# Mutations in a minibinder against a bacterial PTS EIIA type-2 domain-containing protein

The target is a bacterial PTS EIIA type-2 domain-containing protein.

Target sequence: MTGYNTVCDFNWTGYLNRKNIFLKFSAADKHDAIAKLVGMLSTDDAIANKEEYLASVFEREELGTTGLGDSVAMPHGKCSAVSRMSIALAKLEKPLDFESVDKKPVDYIFLIASPLNSDTLYIKVMASIIRSVKIHKICEKMNVLDSAEEIYEMLLKTVAD

Starting binder, the first reference: NPRMTAAEREARLERLLELARPFIIEIVEELIEERRENGDDSDYEAEDEEFFELVERLKKQFRRSLMQAV

Backbone model:
Amino acid sequence: MTGYNTVCDFNWTGYLNRKNIFLKFSAADKHDAIAKLVGMLSTDDAIANKEEYLASVFEREELGTTGLGDSVAMPHGKCSAVSRMSIALAKLEKPLDFESVDKKPVDYIFLIASPLNSDTLYIKVMASIIRSVKIHKICEKMNVLDSAEEIYEMLLKTVAD
Amino acid sequence: NPRMTAAEREARLERLLELARPFIIEIVEELIEERRENGDDSDYEAEDEEFFELVERLKKQFRRSLMQAV
């Protein structure tokens, strides 16, 4: 059987480079967190214009928080300056107020950079990250990991299953 | 590329939300199954209300994400 576009068939870790996993991440507030993490992801050659990408992330955030609950935020921007889907993951040193829907702080931020004309791929990426958080409890697993390599290898094993 | 009219933009948004719906439902169904496998014989009507709220929350997130102008 082929052609099933289900969440469990989709591996979002292919868009996460281990160099874009940041530990002990700190920021003064939500705005600072977004700006800092965008700057860190924008060293990736997928991002041709940091300022345009940053503006797209803030534009999305103004429509309503990307703080999803379960200690996770998923800020994102869709922008012509992005040539391919790319993800950064931050493990925060201290919980951060992200105005999340459950009114609790976040411990993890998944920043997504999306090219234009990638809405179907974007939906799959978002849904599969949400599944990883809610079903596979990846945040609980990451709580006890202290290196980008450990986190990346845990994610590869967990999302592939 | 000509700019889409408001009606064309809304139709596109609704089509994309239809593409997202099965993924949202799959997540909810998997959560229900996980609770059953853990020996939880809880009241399914209360669980349905909880999961309905989750579905609506996720749909709102997707709608906002898809509303960004090209």

All structures and binding effects described here come from computation, not measurement.

## E26D+L54I

This mutant's predicted affinity sinks far below that of the reference. In the reference, binder Glu26 hydrogen-bonds to the backbone of target Val7, and binder Leu54 rests against target Lys134. The shorter aspartate may not reach that backbone, and β-branched isoleucine suits a helix less well, but the mutant has no reliable bound model to check either idea.

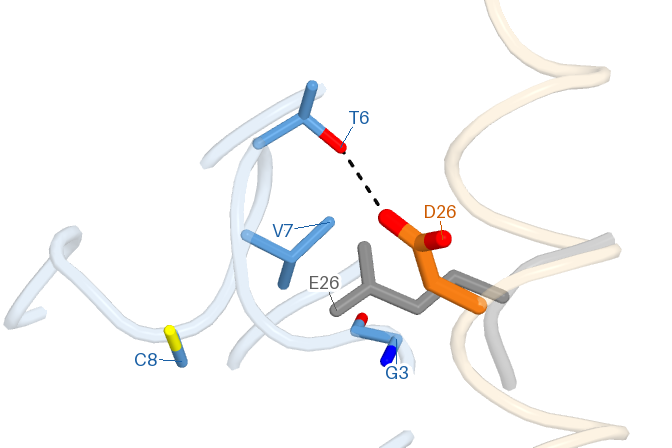
E26D near target Thr6, Val7 and Cys8, with the old side chain gray, the new one orange and target residues blue. Throughout, dashed lines are the polar contacts of just the one model drawn; the text counts only contacts that most of the models share.

## F23T+F62D

Modeling suggests that, upon F23T+F62D, the binder loses much of its affinity. Both phenylalanines cover target Ile123 and Ala127, and the mutant cannot be placed with confidence. Removing the two rings probably uncovers this hydrophobic patch while bringing a charge next to it.

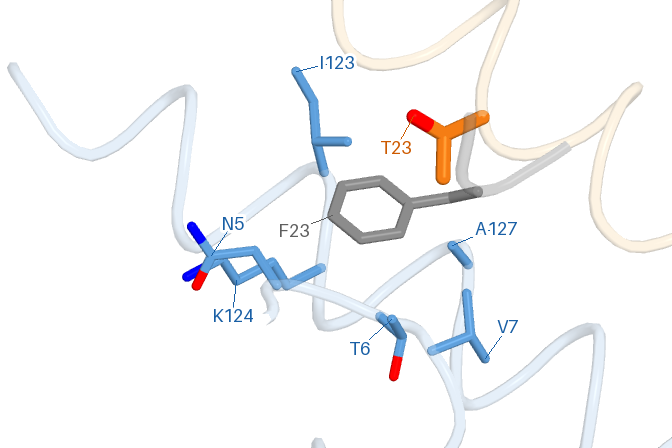
F23T, overlaid on the reference pose, with target Val7, Ile123, Lys124 and Ala127.

## I27R+E30L

I27R+E30L appears to impair predicted binding severely. Binder Ile27 contacts target Ala127 and Ile130, while binder Glu30 forms a salt bridge with target Arg131. The mutant's pose is uncertain, but leucine cannot keep that bridge, and arginine would bring positive charge to a nonpolar site with basic neighbors.

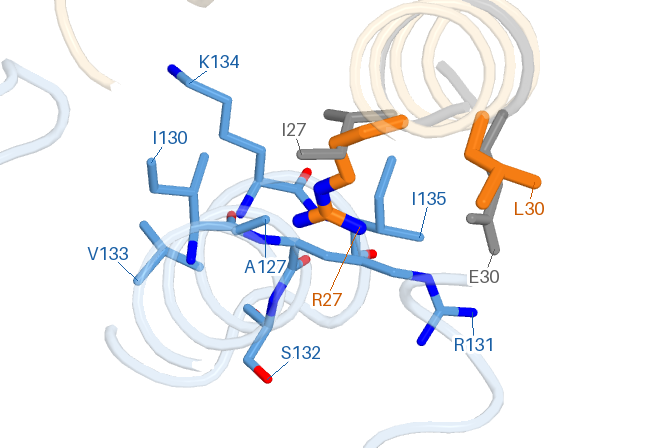
I27R+E30L, overlaid on the reference pose, with target Ala127, Ile130, Arg131 and Ile135.

## L16I

Within the binder, L16I decreases the computed affinity. Binder Leu16 lies against target Asp119. Isoleucine has the same size and similar hydrophobicity, so its branching near the backbone may be the problem, although no dependable complex emerges to show this.

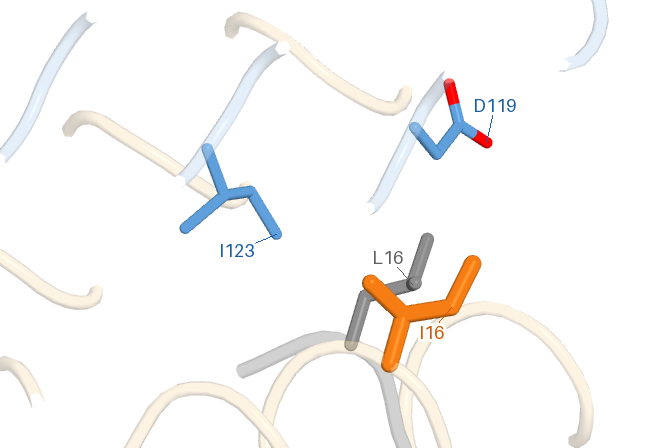
L16I beside target Asp119 and Ile123.

## F62Y

For the binder carrying F62Y, modeled association is strongly disfavored relative to the reference. Binder Phe62 sits among target Ile123, Met126 and Ala127. The mutant's placement is unresolved, but these nonpolar side chains would offer the added hydroxyl little to compensate for its loss of water.

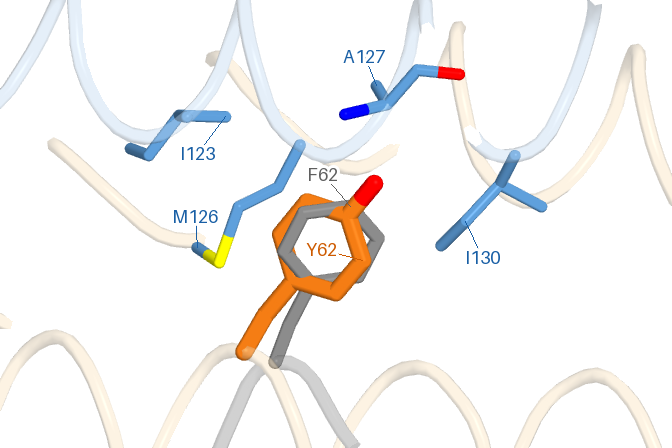
F62Y among target Ile123, Met126, Ala127 and Ile130.

## I27Y+S65N

The binder is changed by I27Y+S65N, and a large predicted impairment follows. Binder Ser65 hydrogen-bonds to target Arg60, His76 and Tyr122, and binder Ile27 meets target Ala127 and Ile130. Both replacements are bulkier and could crowd their sites, though the mutant yields no trustworthy pose.

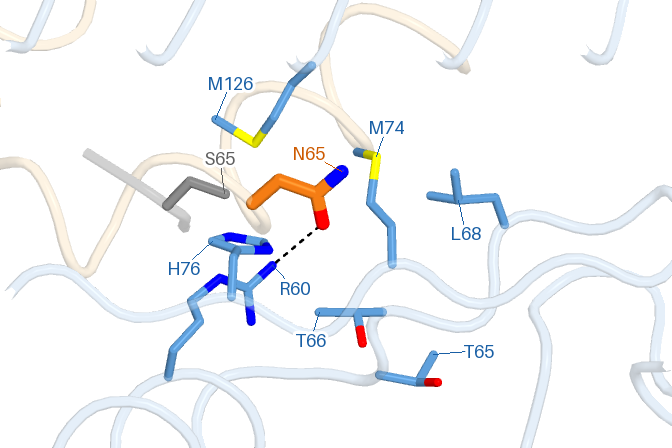
S65N near target Arg60, His76 and Met126.

## A20V

The A20V mutant's affinity is expected to fall below that of the reference. Binder Ala20 touches target Ile123. Two extra methyl groups may hold the surfaces apart, but the mutant's bound geometry is uncertain.

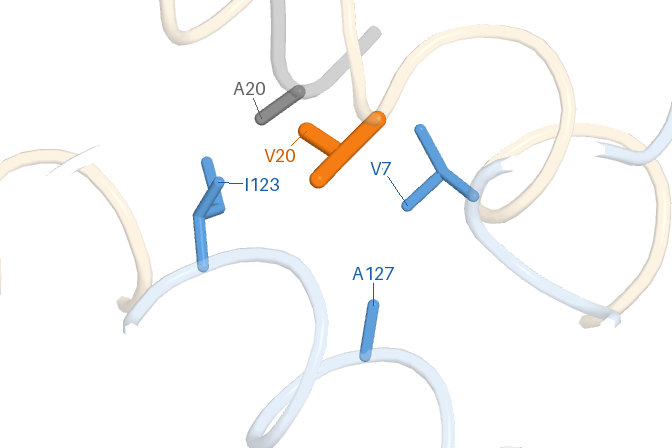
A20V with target Val7, Ile123 and Ala127.

## L31Y+R64K

Modeling suggests that the binder gains affinity upon L31Y+R64K, and this mutant becomes the reference. Binder Tyr31 keeps leucine's contact with target Ile135 but not with Lys134. Binder Lys64, like arginine, lies along target Arg60 and Leu63 and hydrogen-bonds to the Leu63 backbone, but no longer touches target Gly64.

Elsewhere, binder Phe62 reaches target Ile130, binder Ser65 meets target Met126, and binder Gln68 hydrogen-bonds to target Tyr122. Binder Leu54, Arg57 and Gln61 lose contacts with target Lys134, Val101 and the Thr65 backbone, respectively. The gain may reflect a small reseating of the binder and cannot be assigned to either mutation alone.

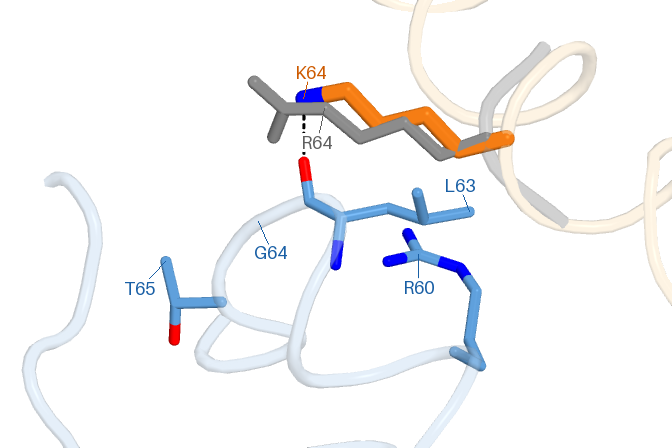
R64K alongside target Arg60, Leu63, Gly64 and Thr65.

## R12N+L16Y

R12N+L16Y appears to weaken computed binding greatly, leaving no well-defined complex. Binder Arg12 and Leu16 both contact target Asp119, the arginine through a salt bridge. Asparagine would remove a like-charge approach to target Lys78, but the lost bridge, the bulkier tyrosine or both presumably outweigh that relief.

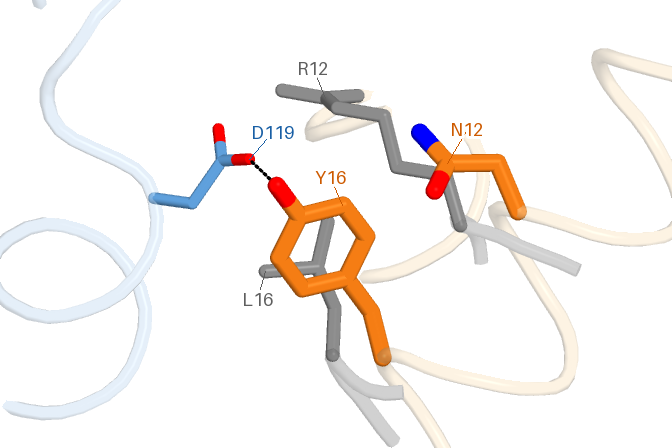
R12N+L16Y around target Asp119.

## F23E+S65T

The F23E+S65T change sharply decreases the binder's predicted affinity. Binder Phe23 covers target Val7, Ile123 and Lys124, while binder Ser65 hydrogen-bonds to target Arg60 and His76. This reference may be unable to absorb the lost ring or the added methyl group; without a reliable pose, the cause stays open.

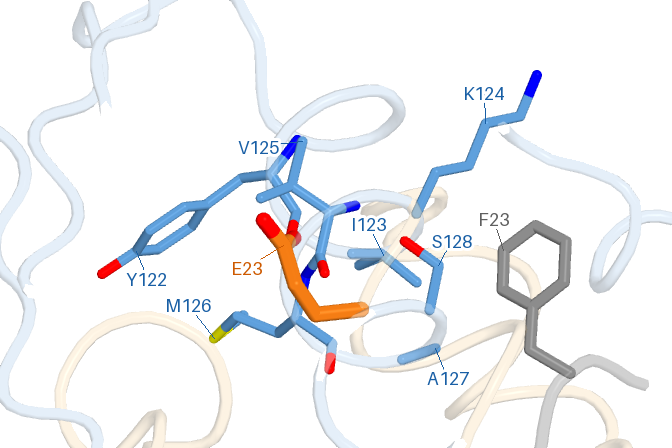
F23E, overlaid on the reference pose, with target Ile123, Lys124 and Ala127.

## L16Y+E30K

With L16Y+E30K, association is predicted to be heavily disfavored, and the binding mode is unclear. Lysine replaces the binder's salt-bridge partner for target Arg131 with a like charge, which probably repels it. Binder Tyr16 may also fit poorly against target Asp119, but again its effect is not isolated.

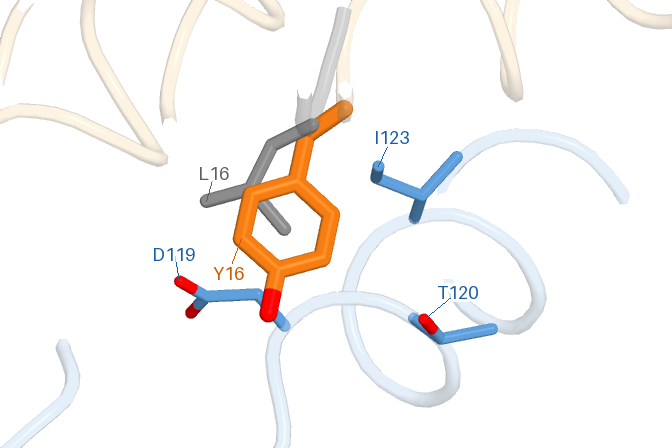
L16Y near target Asp119, Thr120 and Ile123.

## S65D

The binder receives S65D, and modeled binding is greatly impaired. Binder Ser65 hydrogen-bonds to target Arg60 and His76 and touches target Met126. A carboxylate might seem a good partner for the arginine, but it is larger and costlier to bury than a hydroxyl. No convincing pose is available to test this explanation.

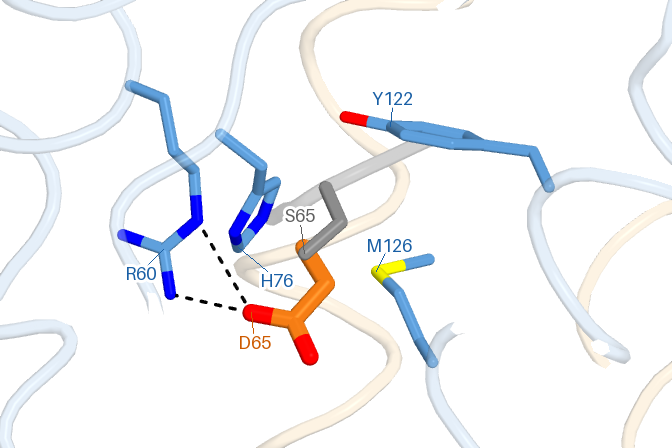
S65D with target Arg60, His76, Tyr122 and Met126.

## K64Q+L66H

This mutant's computed affinity drops far below that of the reference. Binder Lys64 hydrogen-bonds to the backbone of target Leu63, and binder Leu66 leans on target Ile123. The new contacts cannot be established, but glutamine may miss that bond, and polar histidine may match the isoleucine poorly.

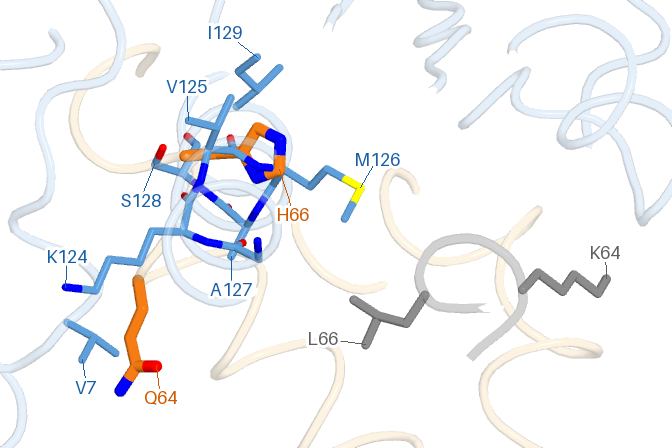
K64Q+L66H, overlaid on the reference pose, with target Val7, Ile123, Met126 and Ala127.

## Q61L

Modeling suggests that Q61L raises affinity, and the mutation is carried forward. Binder Gln61 hydrogen-bonds to target Arg60; its leucine replacement has a backbone hydrogen bond to the same residue and also contacts target Leu68. Binder Leu19 gains contact with target Thr120, while binder Glu26 parts from target Cys8. The benefit plausibly comes from adding hydrophobic packing while the arginine stays engaged.

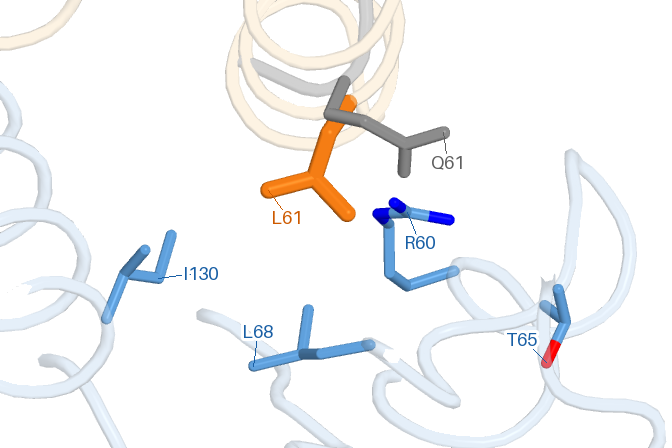
Q61L among target Arg60, Thr65, Leu68 and Ile130.

## S65T

S65T appears to impair predicted binding greatly. Binder Thr65 keeps serine's hydrogen bonds to target Arg60 and His76 and its contact with Met126, and adds packing against target His76 and Tyr122. Farther away, binder Leu19 leaves target Thr120, and binder Glu26 loses a hydrogen bond to target Thr6. These modest changes do not readily explain so large a loss.

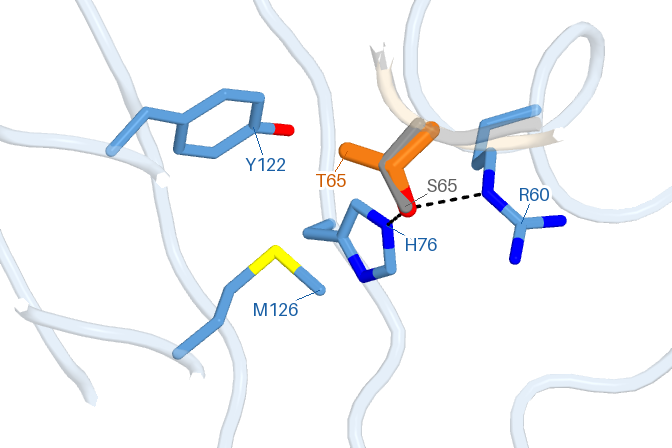
S65T beside target Arg60, His76, Tyr122 and Met126.

## R57Q+A69S

Within the binder, R57Q+A69S increases the expected affinity, giving a new reference. Binder position 57 has no stable target contact before or after. Binder Ala69 has none either, whereas Ser69 touches target Lys78 and hydrogen-bonds to target Asp119. Binder Gln68 loses its packing against target Arg60. The new hydroxyl is a plausible contributor, but neither mutation is tested alone.

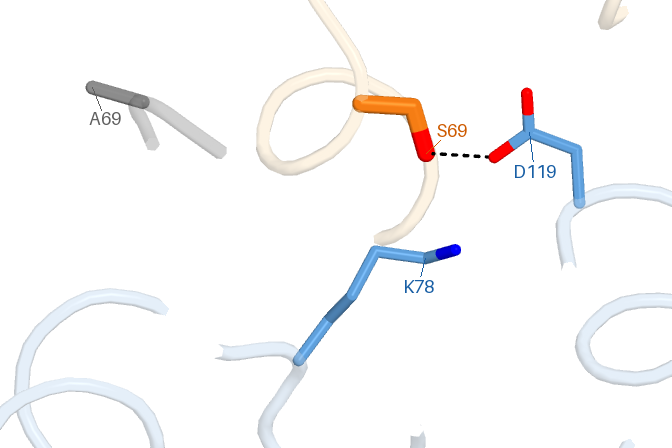
A69S with target Lys78 and Asp119, the earlier binder overlaid on the new pose.

## F23E+S65T on the updated reference

For the binder now carrying F23E+S65T, predicted association is about on par with the reference, which is retained. Binder Glu23 touches only target Ala127, giving up phenylalanine's contacts with target Asn5, Thr6, Val7, Ile123 and Lys124. Binder Thr65 preserves serine's contacts and adds target Tyr122.

Binder Ile27, Leu61 and Gln68 gain packing against target Arg131, Met126 and Arg60, respectively, while binder Glu26 and Met67 release target Val7 and Leu63. The same pair is very damaging in the earlier background, so the mutations adopted since may provide enough anchoring to tolerate it.

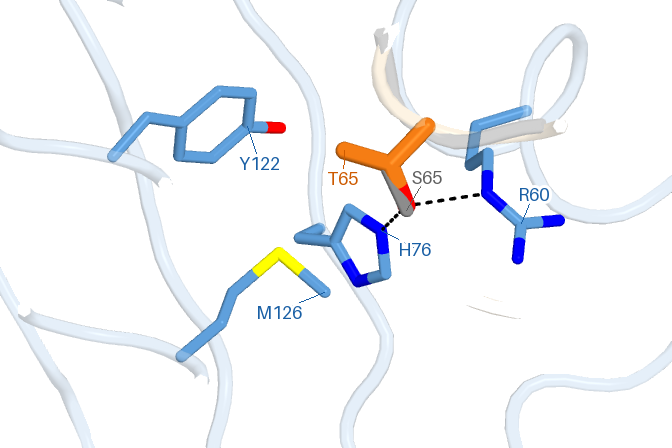
S65T surrounded by target Arg60, His76, Tyr122 and Met126.

## L31Y+R57Q+Q61L+R64K+A69S

The best design overall carries these five mutations. It is predicted to bind far better than the starting binder, and its interface is modeled with confidence.

Final sequence: NPRMTAAEREARLERLLELARPFIIEIVEEYIEERRENGDDSDYEAEDEEFFELVEQLKKLFRKSLMQSV

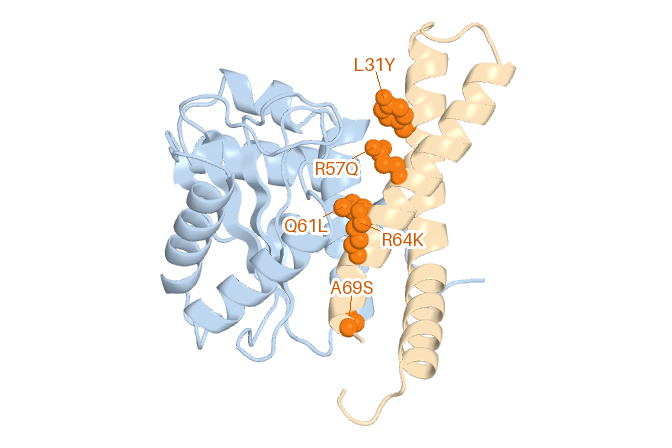
The final complex, with the target pale blue, the binder pale orange and side chains that differ from the start as orange spheres.

The predictions favor a hydrophobic binder face over target Ile123, Met126, Ala127 and Ile130, built from binder Phe23, Ile27, Leu58, Phe62 and Leu66, with a small Ala20. Binder Leu61 extends this packing to target Leu68, and binder Tyr31 to target Ile135.

Around that core, they favor salt bridges from binder Arg12 to target Asp119 and from binder Glu30 to target Arg131, with binder Glu26 and Lys64 hydrogen-bonding to the target backbone. Small hydroxyl side chains suit binder position 65, facing target Arg60 and His76, and position 69, facing target Asp119.

They disfavor β-branching at binder positions 16 and 20, tyrosine at 62 and aspartate at 65. Paired mutations also argue against breaking the salt bridges or putting polar groups into the core. Glutamate at 23 and threonine at 65 are tolerated together only in the final background, and bring no predicted gain even there.